# Mutations in a helical minibinder against the ChsH2 OB-fold domain

The binder covered a surface made mostly of β-strands, with a few adjoining loop residues, on the ChsH2 C-terminal OB-fold domain-containing protein from Mycobacteriaceae. Aromatic and aliphatic side chains lay there among threonines, glutamates and exposed backbone groups.

Target sequence: MSALIAQDLFRVEGERAVLLGSRRTSVGVVKFPAERPELFDARPEIQRDIVPVELSTTGTLFTYTTQEFAPPLPYRGDRSPEHFQPYIVGYIELPEGLLVETLIVGVNAGDLRIGQPMRSTTTTVRFTDGQDYLTYAFTPA

Starting binder sequence: MFNERYNKMSEPAKVFRMRQLYEMLERYIEYFNEEQLEKLREVLRELKKRAPGASPELRSYYDRIIAIIERRLR

In silico complex, binder last:
Amino acid sequence: MSALIAQDLFRVEGERAVLLGSRRTSVGVVKFPAERPELFDARPEIQRDIVPVELSTTGTLFTYTTQEFAPPLPYRGDRSPEHFQPYIVGYIELPEGLLVETLIVGVNAGDLRIGQPMRSTTTTVRFTDGQDYLTYAFTPA
Amino acid sequence: MFNERYNKMSEPAKVFRMRQLYEMLERYIEYFNEEQLEKLREVLRELKKRAPGASPELRSYYDRIIAIIERRLR
């Protein structure tokens, strides 16, 4: 469960997350998460056209938003979260020409500037099952 | 975002970038602050310039993005 939650979304290299995407070579489209042609199209020419790629660990902040409400849980009857922790979701433009939706960590939202350099990192999230999961994130470079 | 890198993208890559932009706006545009809204005004102007000459699929995304931005900026 723990290290495999992401279906090979990223690997760790030092303190950075290296995102695992794909490129459709005929047209140069790079996507994340990686396209999986074996899951949606069995045609061999499509499968040969799509190759895995490791994505850049740096990019620029395209946009962000703060999420200031805890999501409601099905077993809670009130509107008040016991532990509200605001978090930042952002979109990072990578040199490969795509946007990646990601957590942004290590910075206060008021200090972010659209267009600033960003680098990948990792962060730990804890799910309701009590287990910690390592996931990718971005932070100011 | 409508820079040299975007201009050099293949048509399918441009379509994918615009799909990502639309999905991001659909999810988060209501939470944008004033700096972000000012950037959207710039995006809106550029989209309106580009939409008439775009291929049908790209034009469809340009039009959808224009609509969602205009609704937000009223």

The 74-residue binder met this surface mainly through its second and third helices. All structures and binding outcomes were computed, so they are plausible estimates rather than measurements. Each design was made from, and compared with, the best one so far, called the template.

## 1. R17F

With R17F, the complex was predicted to form more readily. Binder Arg17, in helix 2, had formed a salt bridge with target Glu93 and touched Leu99. Phenylalanine stayed against both and also reached target Gly97 and Leu98, while binder Arg5 took over the salt bridge. The ring probably suited this largely nonpolar patch better. R17F entered the template.

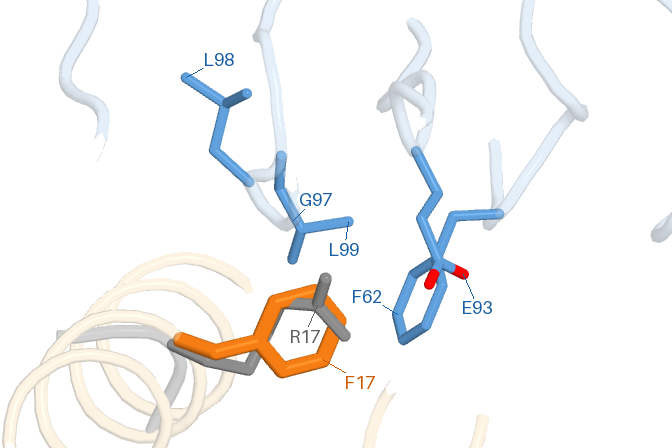
R17F near target Glu93, Gly97, Leu98 and Leu99, with the old side chain gray, the new one orange and target residues blue. The close-ups each come from a single predicted structure, whose polar contacts are dashed; the discussion ignores those that don't recur across predictions.

## 2. F17D

Predicted affinity fell sharply with F17D, and the binder could not be placed reliably. Aspartate removed the ring from target Gly97, Leu98 and Leu99 and would put a negative charge near Glu93, both plausible penalties. Phe17 was kept.

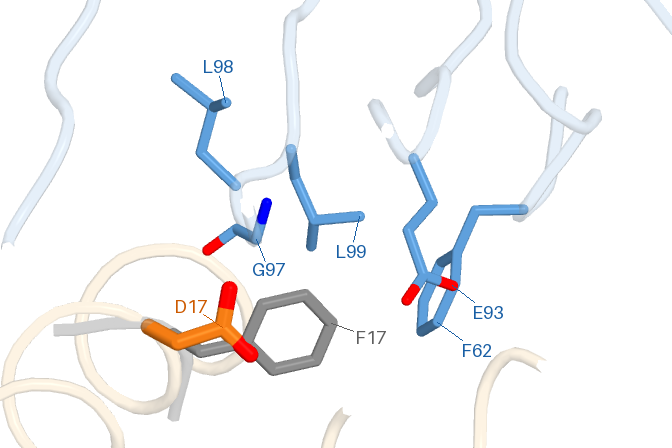
F17D laid onto the template's pose, near target Glu93, Gly97, Leu98 and Leu99.

## 3. F16Y

For F16Y, modelled binding was up. The helix 2 ring still lay against target Val29 and Lys31, but now also touched Leu98 and hydrogen-bonded to the backbone of target Phe32. The hydroxyl apparently added a polar anchor without sacrificing nonpolar contact. F16Y was carried forward.

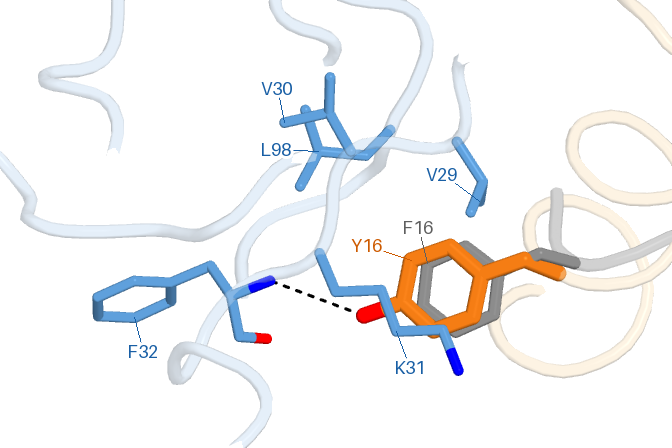
F16Y beside target Val29, Lys31, Phe32 and Leu98.

## 4. E11Y, R19Q and Y28D

With E11Y, R19Q and Y28D in helix 2, the complex was expected to form far less readily. Binder position 11 had no stable target contact either way, and Gln19 removed a positive charge near target Lys31. Tyr28 had rested against target Thr65, Val89 and Tyr91 and hydrogen-bonded to Glu101; Asp28 kept only the Thr65 contact and a new hydrogen bond to Tyr91. The loss could not be assigned to one mutation, and none was kept.

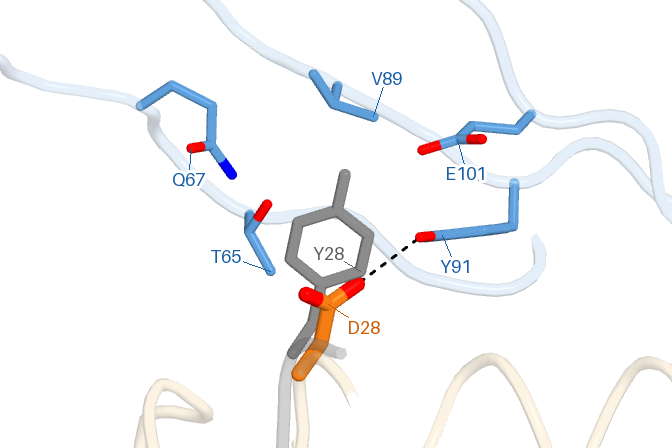
Y28D among target Thr65, Val89, Tyr91 and Glu101.

## 5. Q36K

Q36K left predicted affinity about the same. Binder Gln36, in helix 3, had hydrogen-bonded to target Thr63 and the backbone of Tyr64, whereas lysine simply leaned against Tyr64. Those bonds therefore seemed to offer little net advantage. The template was unchanged.

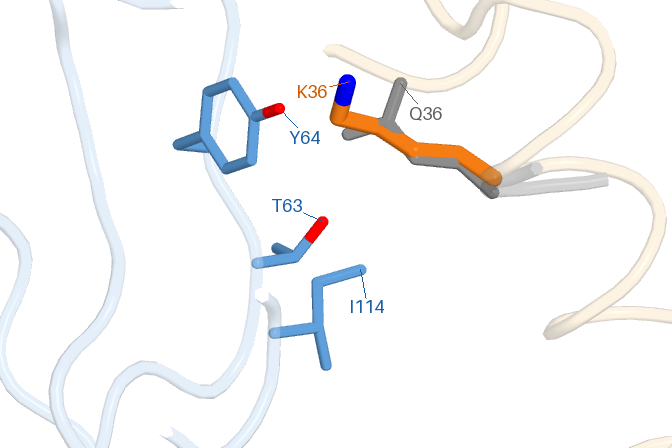
Q36K beside target Thr63 and Tyr64.

## 6. Q20N, Y28D and Q36G

For Q20N, Y28D and Q36G together, computed binding was up. Binder Asn20, in helix 2, preserved the hydrogen bond to the backbone of target Leu99, with less side-chain contact. Asp28 touched and hydrogen-bonded to target Tyr91, despite lying near the like-charged Glu101. Gly36 bonded to target Thr63 through its own backbone.

Binder Leu21 also moved from target Phe62 to Tyr91 and Leu99, and the backbone of binder Met24 gained a hydrogen bond to Tyr91. The smaller residues may have let the helices settle differently, but none was tested alone, and Y28D had also appeared in the unfavorable design 4. All three entered the template.

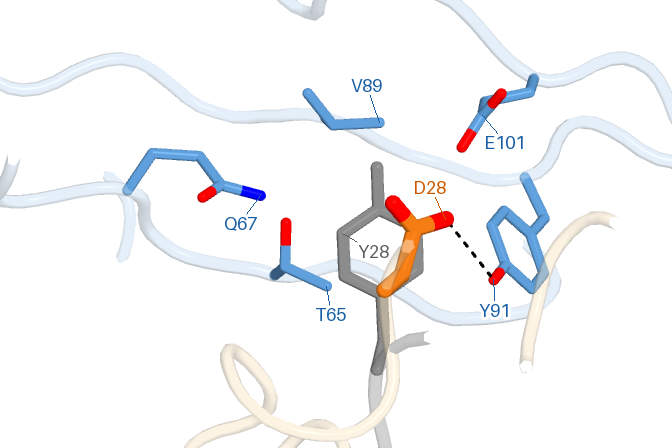
Y28D near target Thr65, Tyr91 and Glu101.

## 7. D28E

With D28E, the complex was predicted to form much less readily. Glutamate, like aspartate, touched and hydrogen-bonded to target Tyr91 and lay near Glu101, so its own contacts did not explain the drop. However, binder Leu21 returned from Tyr91 to Phe62, and Met24 lost its backbone bond to Tyr91, suggesting that the longer acid shifted helix 2. Asp28 stayed.

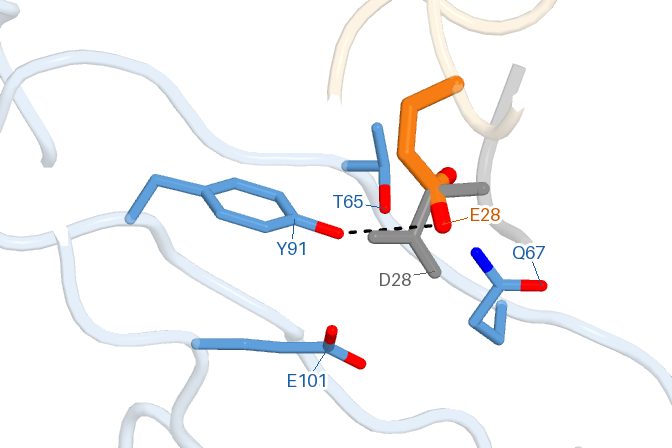
D28E beside target Tyr91 and Glu101.

## 8. R5Y

Modelled affinity was greatly diminished by R5Y, and no dependable binding arrangement emerged. Binder Arg5, in helix 1, had paired with target Glu93 and rested against Pro95. Tyrosine could not supply that salt bridge, a likely reason for the decline. Arg5 was retained.

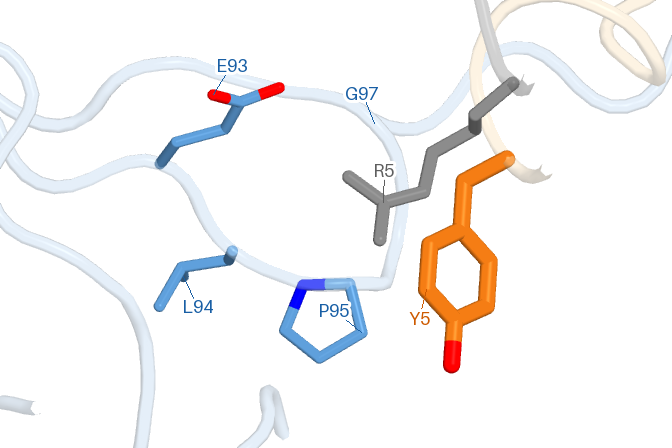
R5Y near target Glu93 and Pro95.

## 9. G36T

For G36T, predicted binding was far down. Threonine touched and hydrogen-bonded to target Thr63, replacing the glycine's backbone bond. Elsewhere, binder Asn20 lost its bond to target Leu99, and Leu21 and Met24 moved toward Phe62, losing interactions with Tyr91. Larger residues had been accommodated here earlier, so the branched side chain probably disturbed this template's particular fit. Gly36 stayed.

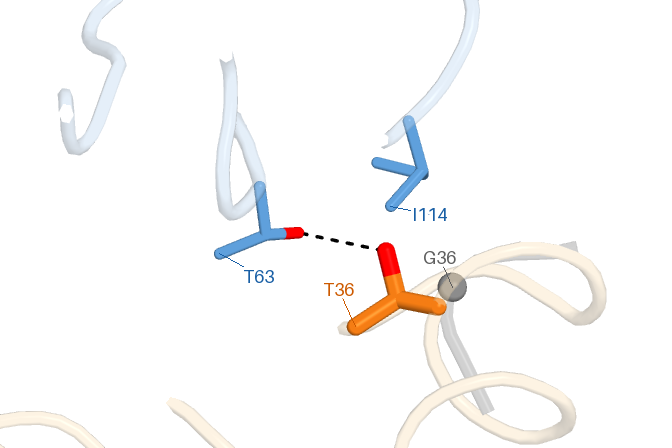
G36T near target Thr63 and Ile114, with the old binder laid onto the new pose.

## 10. M9Q

With M9Q, the complex was expected to form far less readily, and the binder's position became uncertain. Binder Met9, in the loop before helix 2, had only grazed target Gly97, too little contact to explain the result. It may instead have supported the binder's own fold. The mutation was dropped.

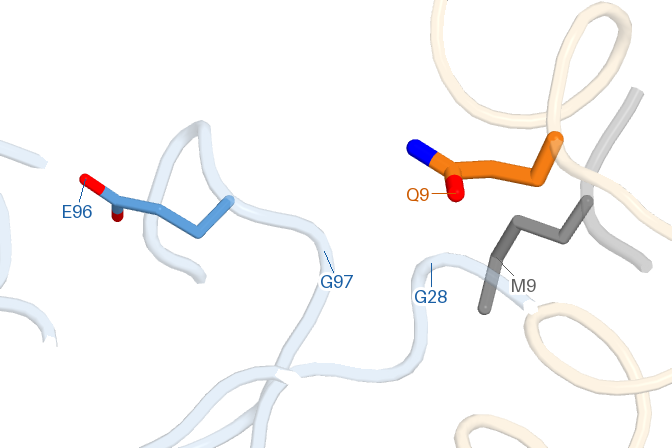
M9Q near target Glu96 and Gly97.

## 11. L25V, Y31A and L40V

Predicted affinity fell steeply with L25V, Y31A and L40V. In helix 2, binder Leu25 had touched target Tyr91 and bonded to it through its backbone, while Tyr31 had lain against Thr65 and Gln67 and made a backbone-to-backbone hydrogen bond with Thr66. Leu40, in helix 3, had just brushed target Thr63. Neither valine held a stable target contact, and Ala31 kept only Thr65. Lost nonpolar surface was a plausible cause, though the separate effects were unresolved. None was adopted.

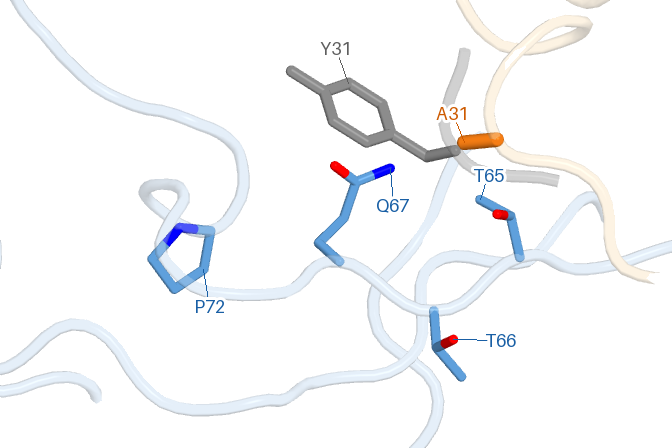
Y31A near target Thr65, Thr66 and Gln67.

## 12. F32E

For F32E, computed binding was sharply down, with no reliable placement of the binder. Binder Phe32, in the loop between helices 2 and 3, had nestled among target Thr63, Tyr64, Thr65 and Tyr91. Glutamate presumably lost that aromatic fit and brought a charge into an uncharged site. The phenylalanine remained.

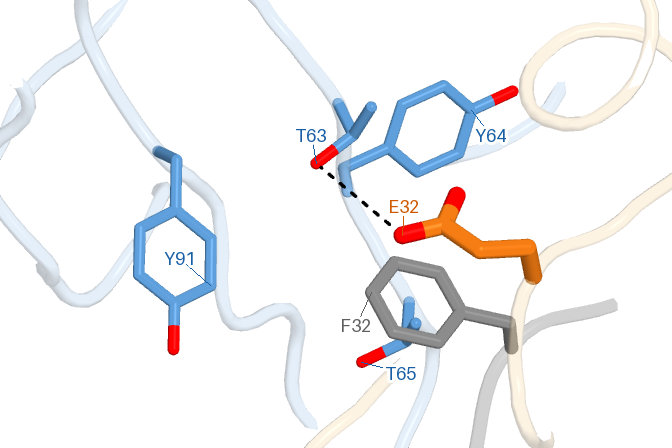
F32E among target Thr63, Tyr64, Thr65 and Tyr91.

## 13. F17R, L21F and G36A

With F17R, L21F and G36A, the complex was predicted to form much less readily. Binder Arg17 touched target Gly97 and bonded to its backbone but gave up Leu98 and Leu99. Phe21 kept target Leu99 and exchanged Tyr91 for Phe62, while Ala36 lacked the backbone bond to Thr63. The binder's Arg5 salt bridge and its contacts with target Val27 also disappeared. The result agreed with the earlier preference for Phe17 but isolated no single cause. The template stood.

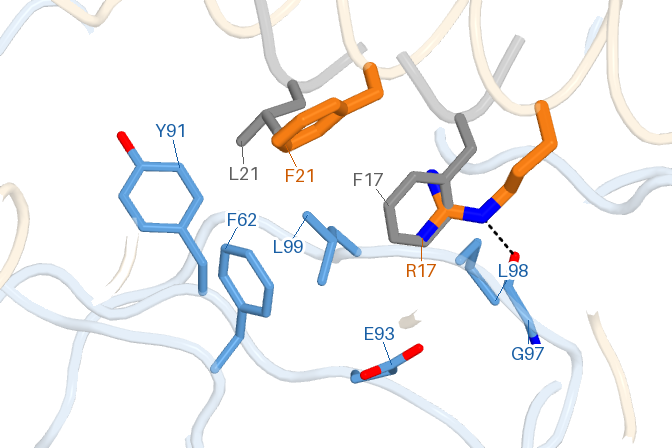
F17R and L21F near target Phe62, Tyr91, Gly97, Leu98 and Leu99.

## 14. L40F

Expected affinity dropped markedly with L40F. Where leucine had scarcely reached target Thr63, the ring contacted Phe62, Thr63 and Tyr91. However, binder Val43 lost target Phe62, and Tyr31 traded its backbone bond with Thr66 for one with Thr65. The added bulk may have displaced its neighbors. Leu40 was kept.

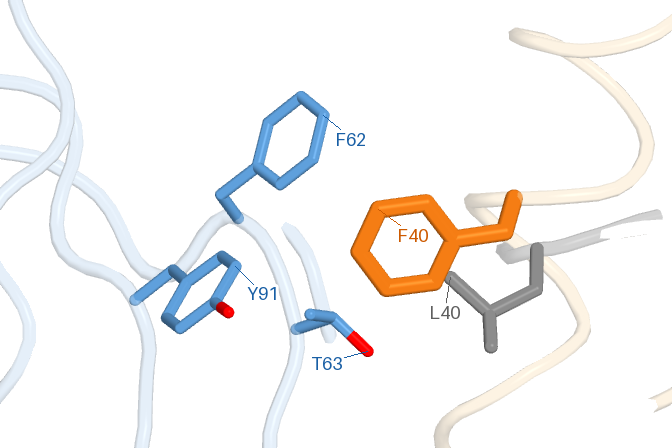
L40F against target Phe62, Thr63 and Tyr91.

## 15. N3D

For N3D, predicted binding was essentially flat. Neither residue at this loop position near the binder's N-terminus made a lasting target contact, which probably explained the tolerance of a new charge. Asn3 remained.

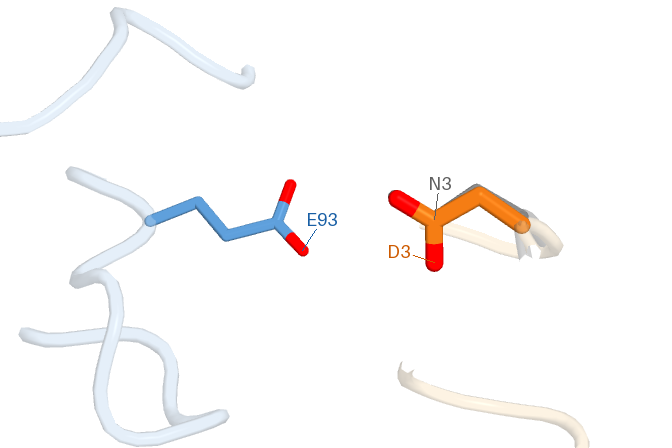
N3D shown with target Glu93.

## 16. F17A

With F17A, the complex was predicted to form far less readily. Alanine only skimmed target Gly97 and left Leu98 and Leu99, and binder Arg5 lost its salt bridge with Glu93. Because alanine added no charge, the result suggested that the ring itself mattered. Phe17 was retained.

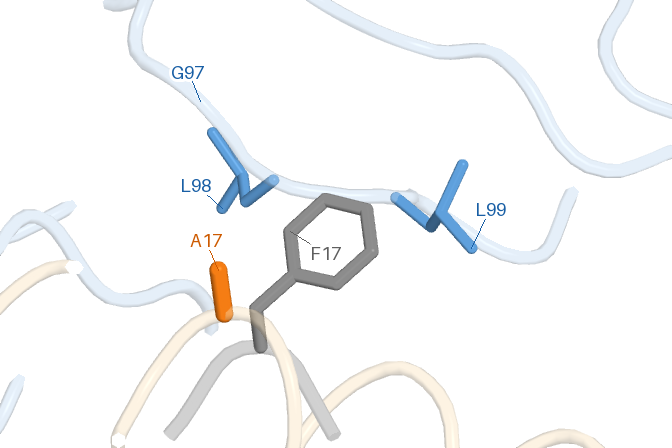
F17A near target Gly97, Leu98 and Leu99.

## The final design and what the target favored

Design 6 was the best overall, carrying F16Y, R17F, Q20N, Y28D and Q36G. It was predicted to bind far better than the starting design, with a confidently modelled interface.

Final binder sequence: MFNERYNKMSEPAKVYFMRNLYEMLERDIEYFNEEGLEKLREVLRELKKRAPGASPELRSYYDRIIAIIERRLR

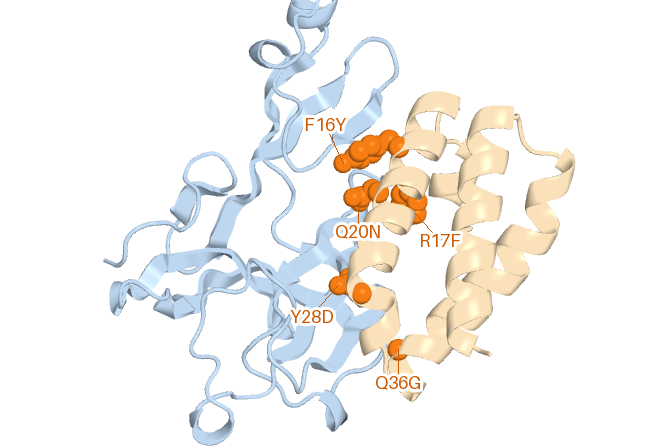
The final complex, with the target pale blue, the binder pale orange and side chains that differ from the start as orange spheres.

The predictions favored aromatic residues at three binder positions: Tyr16 against target Val29 and Lys31, with a hydrogen bond to the target backbone; Phe17 over target Gly97, Leu98 and Leu99; and Phe32 between target Thr63, Tyr64, Thr65 and Tyr91. They also favored Arg5 opposite target Glu93, and Met9 for less clear reasons.

Around target Tyr91, the preferred arrangement brought together binder Leu21, Met24, Leu25 and the short Asp28. It was flanked by binder Asn20 at the target Leu99 backbone, Tyr31 along the Thr65–Gln67 strand and Gly36 against Thr63. Asn20, Asp28 and Gly36 were favored as a set.

In this template, the predictions argued against acids at binder positions 17 and 32, a small residue at 17, a longer acid at 28, threonine at 36, phenylalanine at 40, and trimming Leu25, Tyr31 and Leu40 together. Extra contact at one position was not favored when the surrounding fit was lost.